The binder covers a surface of strands and loops on the plasmid partitioning protein ParA from the Pseudomonas syringae group, where hydrophobic side chains lie among polar and charged ones. It is a nanobody, and it meets this surface with its framework and all three complementarity-determining regions (CDRs). Every structure and binding effect described here is computed rather than measured.

The target sequence is: MSLHLCRIVDGELWIKSQRVCMPYPVDTFLLSGGKVLIRLEPSAGKVFNRNIFAILMTGEVLWQIDESPHGTQADKPFISLCCDDNDQIVVGCWNGVTYAVDAENGEIRVIQFDK

The starting nanobody is: EVQLVESGGGVVQPGGSLRLSCAASGFTFSSYSMYWYRQAAGIERELIASISVVGRTFYVKSVKGRFTISRDNSENTMYLQMNSLRAEDTGLYYCATFMQSRGSSSRIWHWGQGTLVTVSS

Here is the predicted structure of the unmutated complex.
């Protein structure tokens, strides 16, 4: 039932009957602790590394994720957003680093380095 | 009509301070969360601070402890006190609110014109 309240239609997030407009298309969402976490897909050639937001069910923005501090490239948005087996919010970069995300403020900490 | 007008930007040396203001009109200010965004060269604008109707705040890590957001509902004004300014704080600072347009099912961003902050030695 709660998943019924949120959907993505043509890259636009809907919460209930309200469209929540974001600067780039919404690719992925998940529900965590009464929040809607979303990952945006920035346009090719745009640097938009802080591409994850937490949104309240009212549609208000609670936070925008911290930027990854790792890697030598300027263009390093997050490429995945999920919950792990321990209900941690987990994001990944294409540089192979995986982070846990603090659900209250969007701060990240490393949980895995990959190549 | 929703109007947001920023002021207080300028040129300052590293370690300096500035106070930004956002004068709001055309909506019930006390009923909406207010936001400060920053746009640096080559980057899309990004949320750096917000304040809810009950005073709950958010700060991005790079400004936490240096910047303080506040609001005065009796004056329909939001503020950003910026201390210990760094070169990376240079950018256009936007006041914003995120609300449903009249006669619409869409919640959209309403933006001010921006105020420029330049931190250089």
């Amino acid at each position: 039932m709660s998943l019924h309240l949120c959907r993505i239609v043509d890259g636009e997030l809907w919460i209930k009957s309200q469209r929540v407009c974001m600067p780039y298309p919404v690719d992925t969402f998940l529900l965590s602790g009464g929040k809607v976490l979303i990952r945006l897909e920035p346009s090719a050639g745009k640097v938009f590394n802080r591409n994850i937001f937490a949104i309240l069910m009212t549609g208000e923005v609670l936070w925008q994720i911290d930027e990854s501090p790792h890697g030598t490239q300027a263009d390093k948005p997050f490429i995945s957003l999920c919950c792990d087996d321990n209900d941690q919010i987990v994001v990944g970069c294409w540089n192979g680093v995986t982070y846990a995300v603090d659900a209250e403020n969007g701060e990240i900490r490393v949980i895995q380095f990959d190549k | 009509e929703v109007q947001l007008v920023e002021s207080g930007g300028g040129v300052v040396q590293p370690g300096g301070s500035l106070r930004l203001s956002c004068a709001a009109s055309g909506f019930t200010f006390s009923s909406y969360s207010m936001y400060w965004y920053r746009q640096a060269a080559g980057i899309e604008r990004e949320l750096i601070a917000s304040i809810s109707v009950v005073g709950r705040t958010f700060y991005v890590k790079s400004v936490k402890g240096r910047f303080t957001i506040s609001r005065d509902n009796s004056e329909n004004t939001m503020y950003l006190q910026m201390n210990s300014l760094r070169a990376e704080d240079t950018g256009l600072y936007y006041c914003a609110t995120f609300m449903q347009s009249r006669g619409s099912s869409s919640r959209i961003w309403h933006w001010g014109q921006g105020t420029l902050v330049t931190v250089s030695s």

Residues are numbered sequentially along each chain, without an antibody scheme. Each mutant is built on and compared with the baseline, the best design so far.

The first mutant is F98V/S106F, and the prediction is greatly reduced binding. In the baseline's CDR3, Phe98 rests against target Val20 and Val61, while Ser106 hydrogen-bonds to target Arg19. The mutant cannot be placed reliably on the target. Valine may underfill the hydrophobic patch and phenylalanine may crowd Arg19, but their effects cannot be separated.

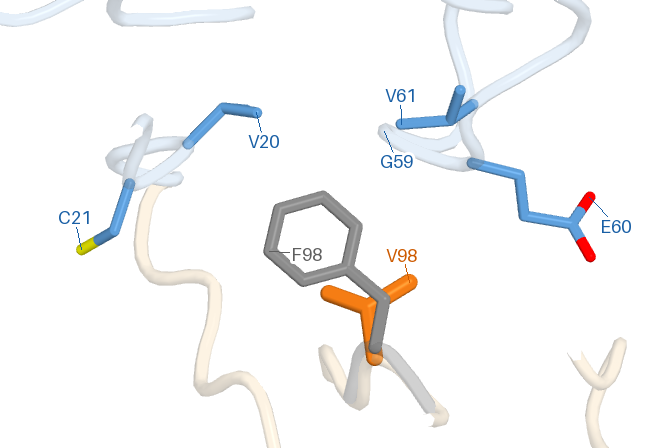
F98V laid onto the baseline pose near target Val20 and Val61, with the old side chain gray, the new one orange and target residues blue. Here and below, any dashes link polar atoms that lie close in one sampled model; the text follows the consensus of the predictions, so the two can differ.

When S50D/R107K is introduced, the modelled complex is far weaker, with no dependable pose. Binder Ser50, in CDR2, only grazes target Leu62. Arg107, in CDR3, hydrogen-bonds to target Gln18 and the Thr58 backbone, and pairs its own backbone with Arg19 and Cys21. Lysine keeps the charge but lacks arginine's branched array of donors, although the new aspartate could also be responsible.

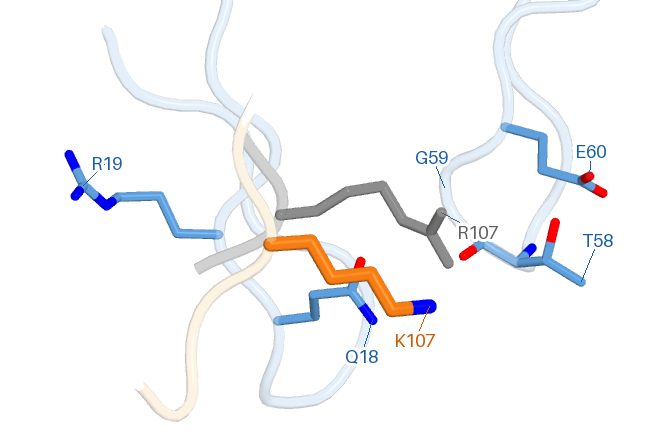
R107K on the baseline pose, with target Gln18, Arg19 and Thr58.

The S106K mutant's predicted affinity appears lower than the baseline's. Binder Ser106 lies against target Arg19 and hydrogen-bonds to it, whereas the lysine's contacts are uncertain. A long, positive side chain plausibly makes a poorer neighbour for arginine than a small hydroxyl does.

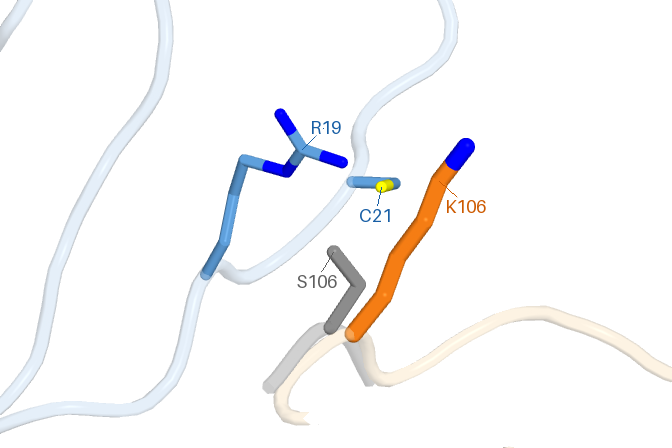
S106K beside target Arg19 and Cys21.

For Y35W/R56K, the prediction is a large loss of binding. Tyr35, in CDR1, packs against target Val61 and hydrogen-bonds to its backbone, while Arg56, in CDR2, merely brushes target Leu62 and Glu104. No convincing complex emerges. Tryptophan is bulkier than tyrosine and has no hydroxyl, which offers an explanation without excluding a role for R56K.

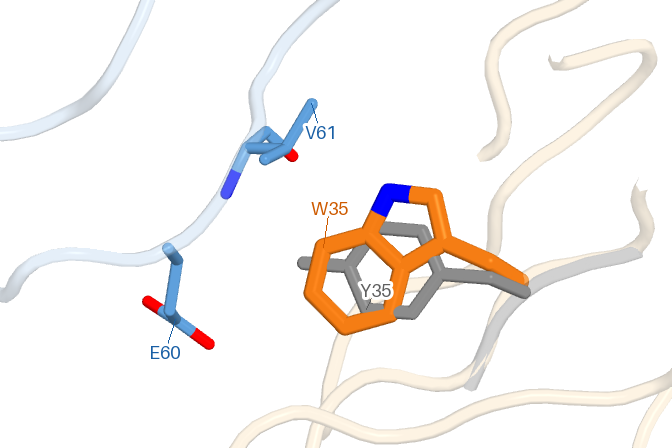
Y35W on the baseline pose, with target Glu60 and Val61.

Introducing S50R/S106G makes the computed complex much weaker and leaves its geometry unresolved. Arginine may be too large where binder Ser50 skims target Leu62. Glycine removes the hydroxyl beside target Arg19 and may also loosen CDR3, so either substitution could contribute.

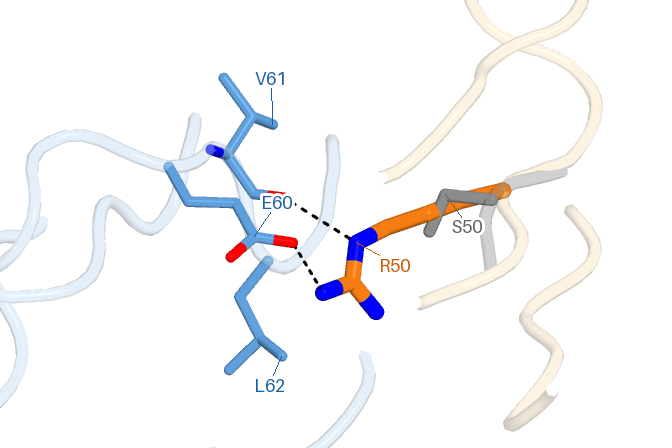
S50R near target Glu60, Val61 and Leu62.

The affinity expected of F58N/R107L is lower than the baseline's. In CDR2, Phe58 lies against target Trp63, whereas Asn58 touches target Asn105 instead. Binder Leu107 preserves the packing against target Gln18 and Gly59 and the backbone pairing with Arg19 and Cys21, but loses the hydrogen bonds to Gln18 and Thr58. The pairing can thus survive without arginine, and the cost may lie in the missing polar bonds, the aromatic contact or both.

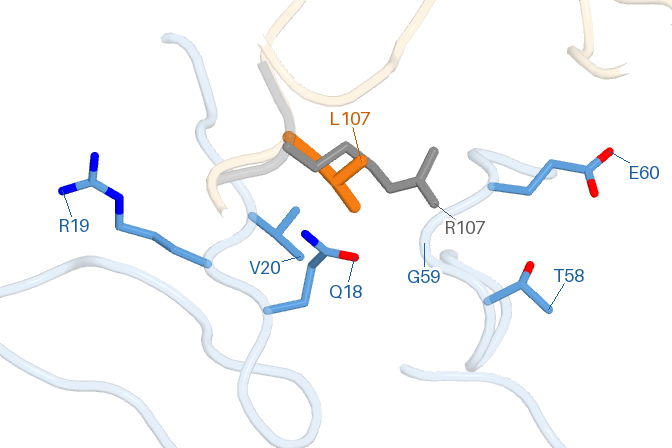
R107L among target Gln18, Arg19, Thr58 and Gly59.

Taken alone, R107Q is predicted to reduce binding sharply. No trustworthy pose remains, suggesting that the shorter, neutral glutamine cannot reproduce arginine's link between target Gln18 and Thr58. The contacts do not explain why it fares worse than the leucine-bearing double mutant.

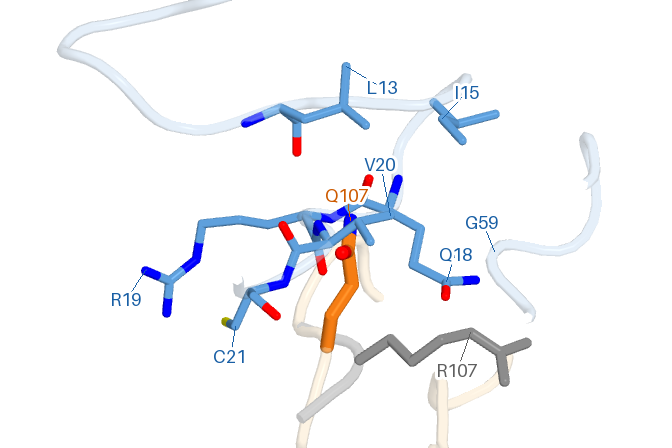
R107Q on the baseline pose, with target Gln18, Arg19 and Gly59.

With Y35N/W109M in place, the modelled complex is far weaker. Binder Tyr35 and Trp109, the latter in CDR3, both press against target Val61. The mutant has no settled placement, but exchanging both rings for smaller side chains probably leaves that valine poorly covered.

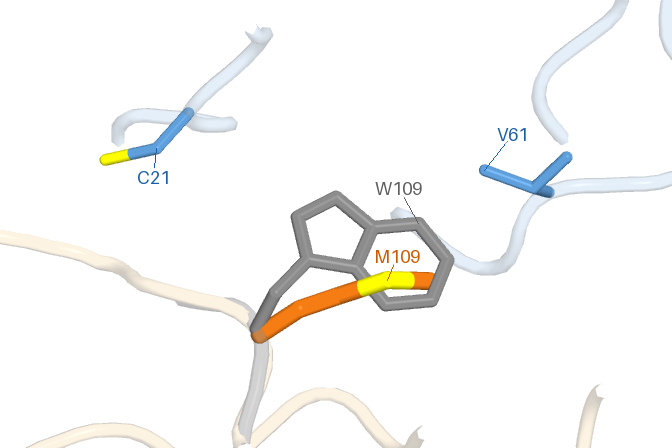
W109M on the baseline pose, with target Cys21 and Val61.

The Y35H mutant's computed affinity falls far below the baseline's. Although its pose is uncertain, this single substitution shows that position 35 is sensitive in itself. Histidine is aromatic and can donate a hydrogen bond, yet it is probably too short to reach the backbone of target Val61 as tyrosine does.

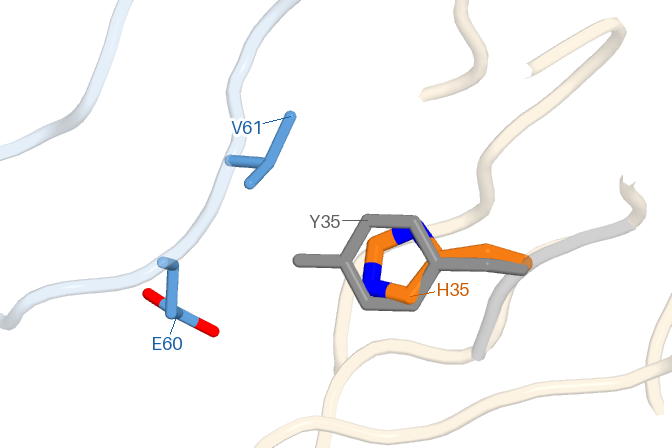
Y35H on the baseline pose, with target Glu60 and Val61.

Next comes F98H/S106T, for which binding is predicted to drop steeply, without a reliable pose. Histidine brings polarity to the binder's contact with target Val20 and Val61. Threonine retains a hydroxyl for target Arg19 but adds a branch that could disturb CDR3. The first seems the harsher change, though neither is isolated.

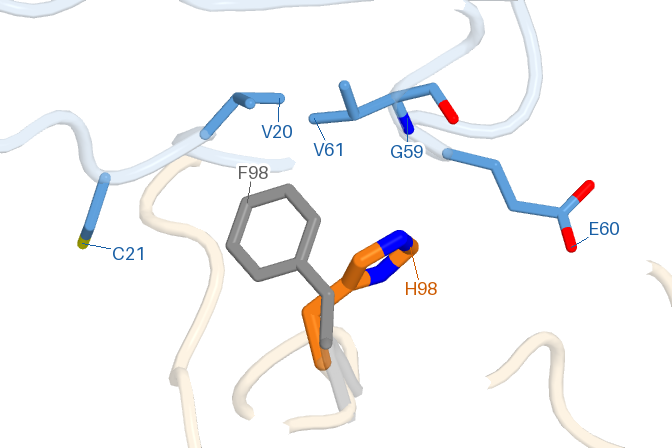
F98H on the baseline pose, with target Val20, Cys21 and Val61.

When Q100R/I108V is introduced, the predicted complex is tighter. Both positions lie in CDR3. Arg100 packs against target Gln18, which Gln100 hardly reached, and Val108 maintains isoleucine's contact with target Cys21. The longer reach at 100 or an easier fit at 108 could account for the gain, and both substitutions enter the baseline.

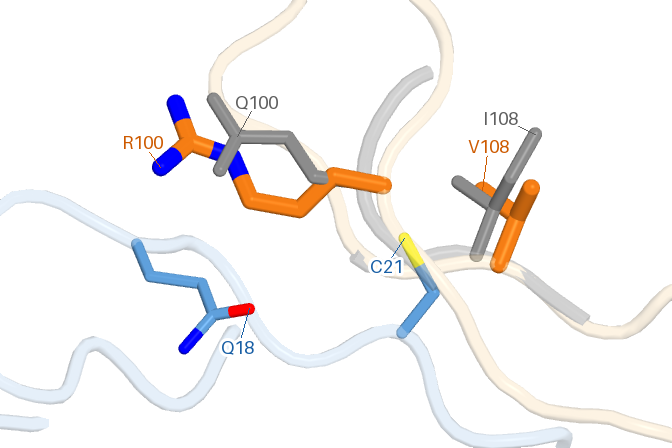
Q100R/I108V beside target Gln18 and Cys21.

The Y35I/F98H mutant's expected affinity is far lower than that of this new baseline. Its contacts cannot be assigned with confidence, but both substitutions alter the binder's cover over target Val61. Isoleucine has no hydroxyl to offer the backbone, and histidine is presumably a poorer partner for valine than phenylalanine is.

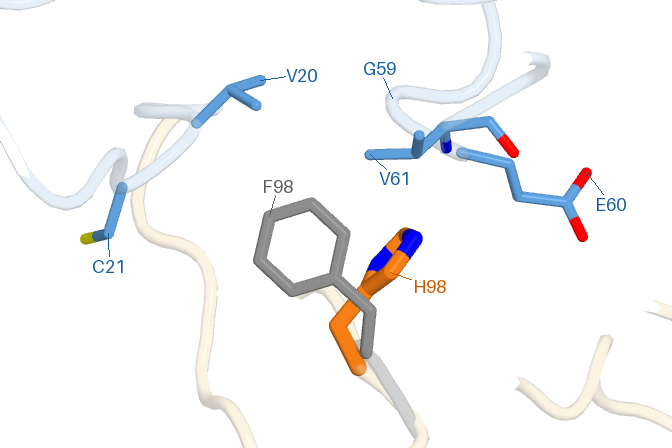
F98H on the baseline pose, near target Val20, Gly59 and Val61.

For F58S/R107H, the calculations indicate much reduced binding and give no firm pose. Serine removes the ring that meets target Trp63, while histidine is probably too short to span target Gln18 and Thr58. The same positions were changed together earlier, and again their shares of the loss are unknown.

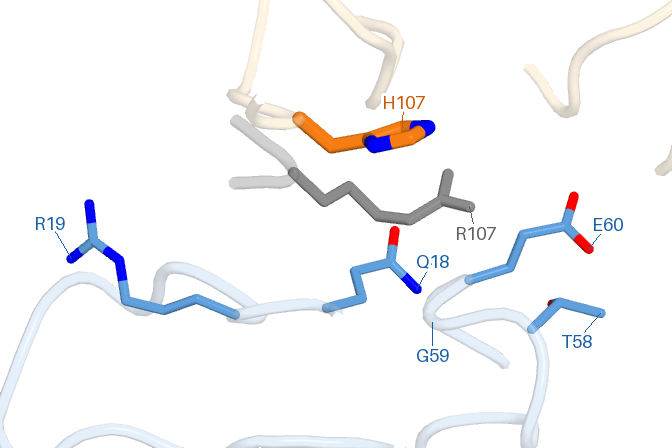
R107H on the baseline pose, with target Gln18, Thr58 and Gly59.

Once F58N/F98R is introduced, the modelled complex is far weaker and its arrangement unclear. The binder gives up the phenylalanine facing target Trp63 and the one facing Val20 and Val61. Their polar and charged replacements are probably ill suited to these largely nonpolar partners.

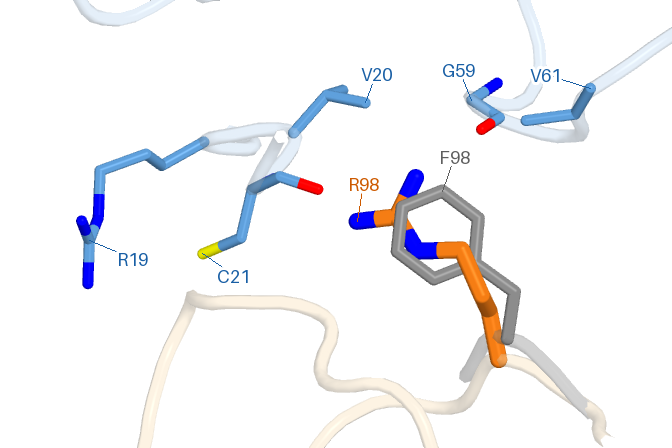
F98R on the baseline pose, with target Val20, Cys21 and Val61.

The Y32H/V53S mutant's predicted affinity appears higher than the baseline's. Neither Tyr32 in CDR1 nor Val53 in CDR2 touches the target steadily; afterwards, His32 just grazes target Glu60 and Ser53 still has no lasting contact. Elsewhere, binder Ser33 gains a backbone hydrogen bond to target Glu60, binder Arg56 bonds to the backbone of target Glu104, and framework Glu44 loses its packing against target Phe48. The benefit may therefore be indirect, arising from how the loops settle. Both substitutions are carried forward.

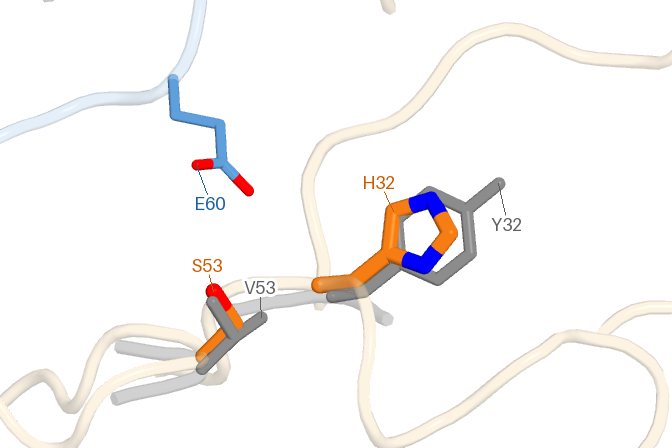
Y32H/V53S with target Glu60.

The reversion R100Q is predicted to leave binding about the same. In this background, binder Gln100 packs against target Gln18 as arginine does, so the charge seems dispensable. This hints that I108V contributed to the earlier gain, although it is never tested alone. The baseline keeps Arg100.

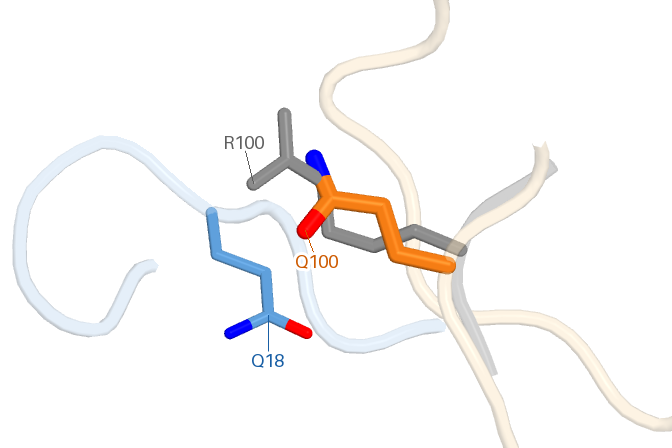
R100Q beside target Gln18.

When F58Y is introduced, the computed complex is tighter. Binder Tyr58 retains the ring contact with target Trp63 and adds hydrogen bonds to target Arg50 and the Gln64 backbone. Framework Glu44 and Leu47 gain packing against target Phe48 and Trp63, respectively, while binder Arg56 loses its packing against target Leu62 and its bond to the Glu104 backbone. The added hydroxyl plausibly satisfies polar groups bordering the aromatic contact, and Tyr58 joins the baseline.

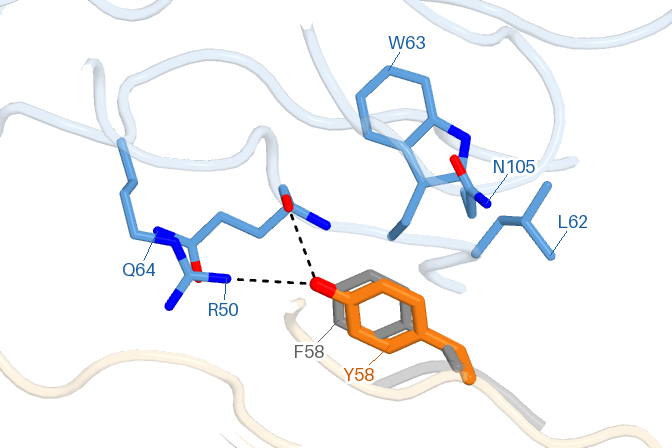
F58Y among target Arg50, Trp63 and Gln64.

The F98R mutant's modelled affinity is far lower than the baseline's. Binder Phe98 here covers target Val20, Cys21 and Val61, whereas arginine yields no credible pose. This substitution is damaging on its own, probably because it puts a charge against a nonpolar patch.

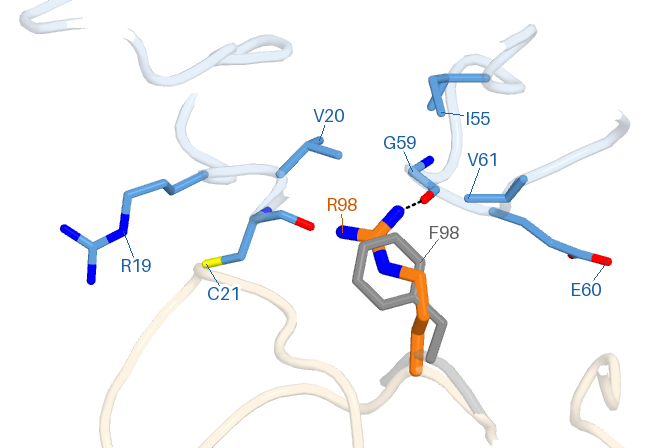
F98R on the baseline pose, near target Val20, Cys21, Ile55 and Val61.

The best design overall carries Y32H/V53S/F58Y/Q100R/I108V and is predicted to bind far better than the starting nanobody, with a confidently modelled interface.

Its sequence is: EVQLVESGGGVVQPGGSLRLSCAASGFTFSSHSMYWYRQAAGIERELIASISSVGRTYYVKSVKGRFTISRDNSENTMYLQMNSLRAEDTGLYYCATFMRSRGSSSRVWHWGQGTLVTVSS

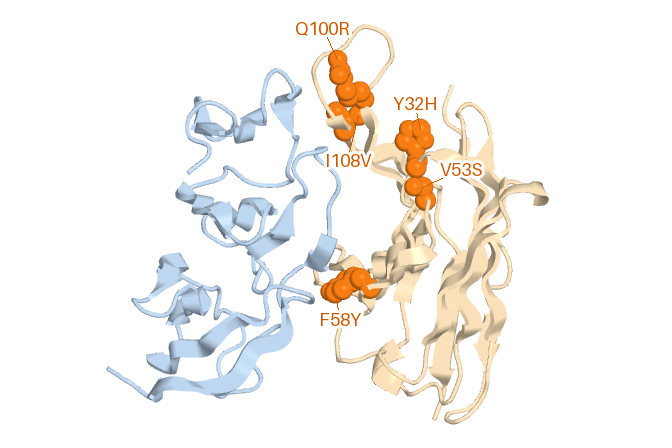
The whole final complex, with the target pale blue, the binder pale orange and side chains that differ from the start as orange spheres.

The predictions favor a binder that covers target Val20, Cys21 and Val61 with aromatic side chains: Phe98, Tyr35 with its hydroxyl reaching the target backbone, and probably Trp109, which is never varied alone. They also favor a CDR3 that pairs with the backbone of target Arg19 and Cys21, carrying a small serine at 106, arginine at 107 to link target Gln18 and Thr58, and a compact hydrophobic residue at 108. At binder position 58, tyrosine suits both target Trp63 and its polar surroundings. Position 100 accepts arginine or glutamine, and His32 and Ser53 are favored as a pair. Framework Glu46 and Lys64 form salt bridges to target Arg50 and Glu107, respectively, although their importance is untested. The changes to avoid, on these predictions, are a positive charge at 98 or 106, a shorter side chain at 35 or 107, and probably any loss of the rings that cover target Val61 and Trp63.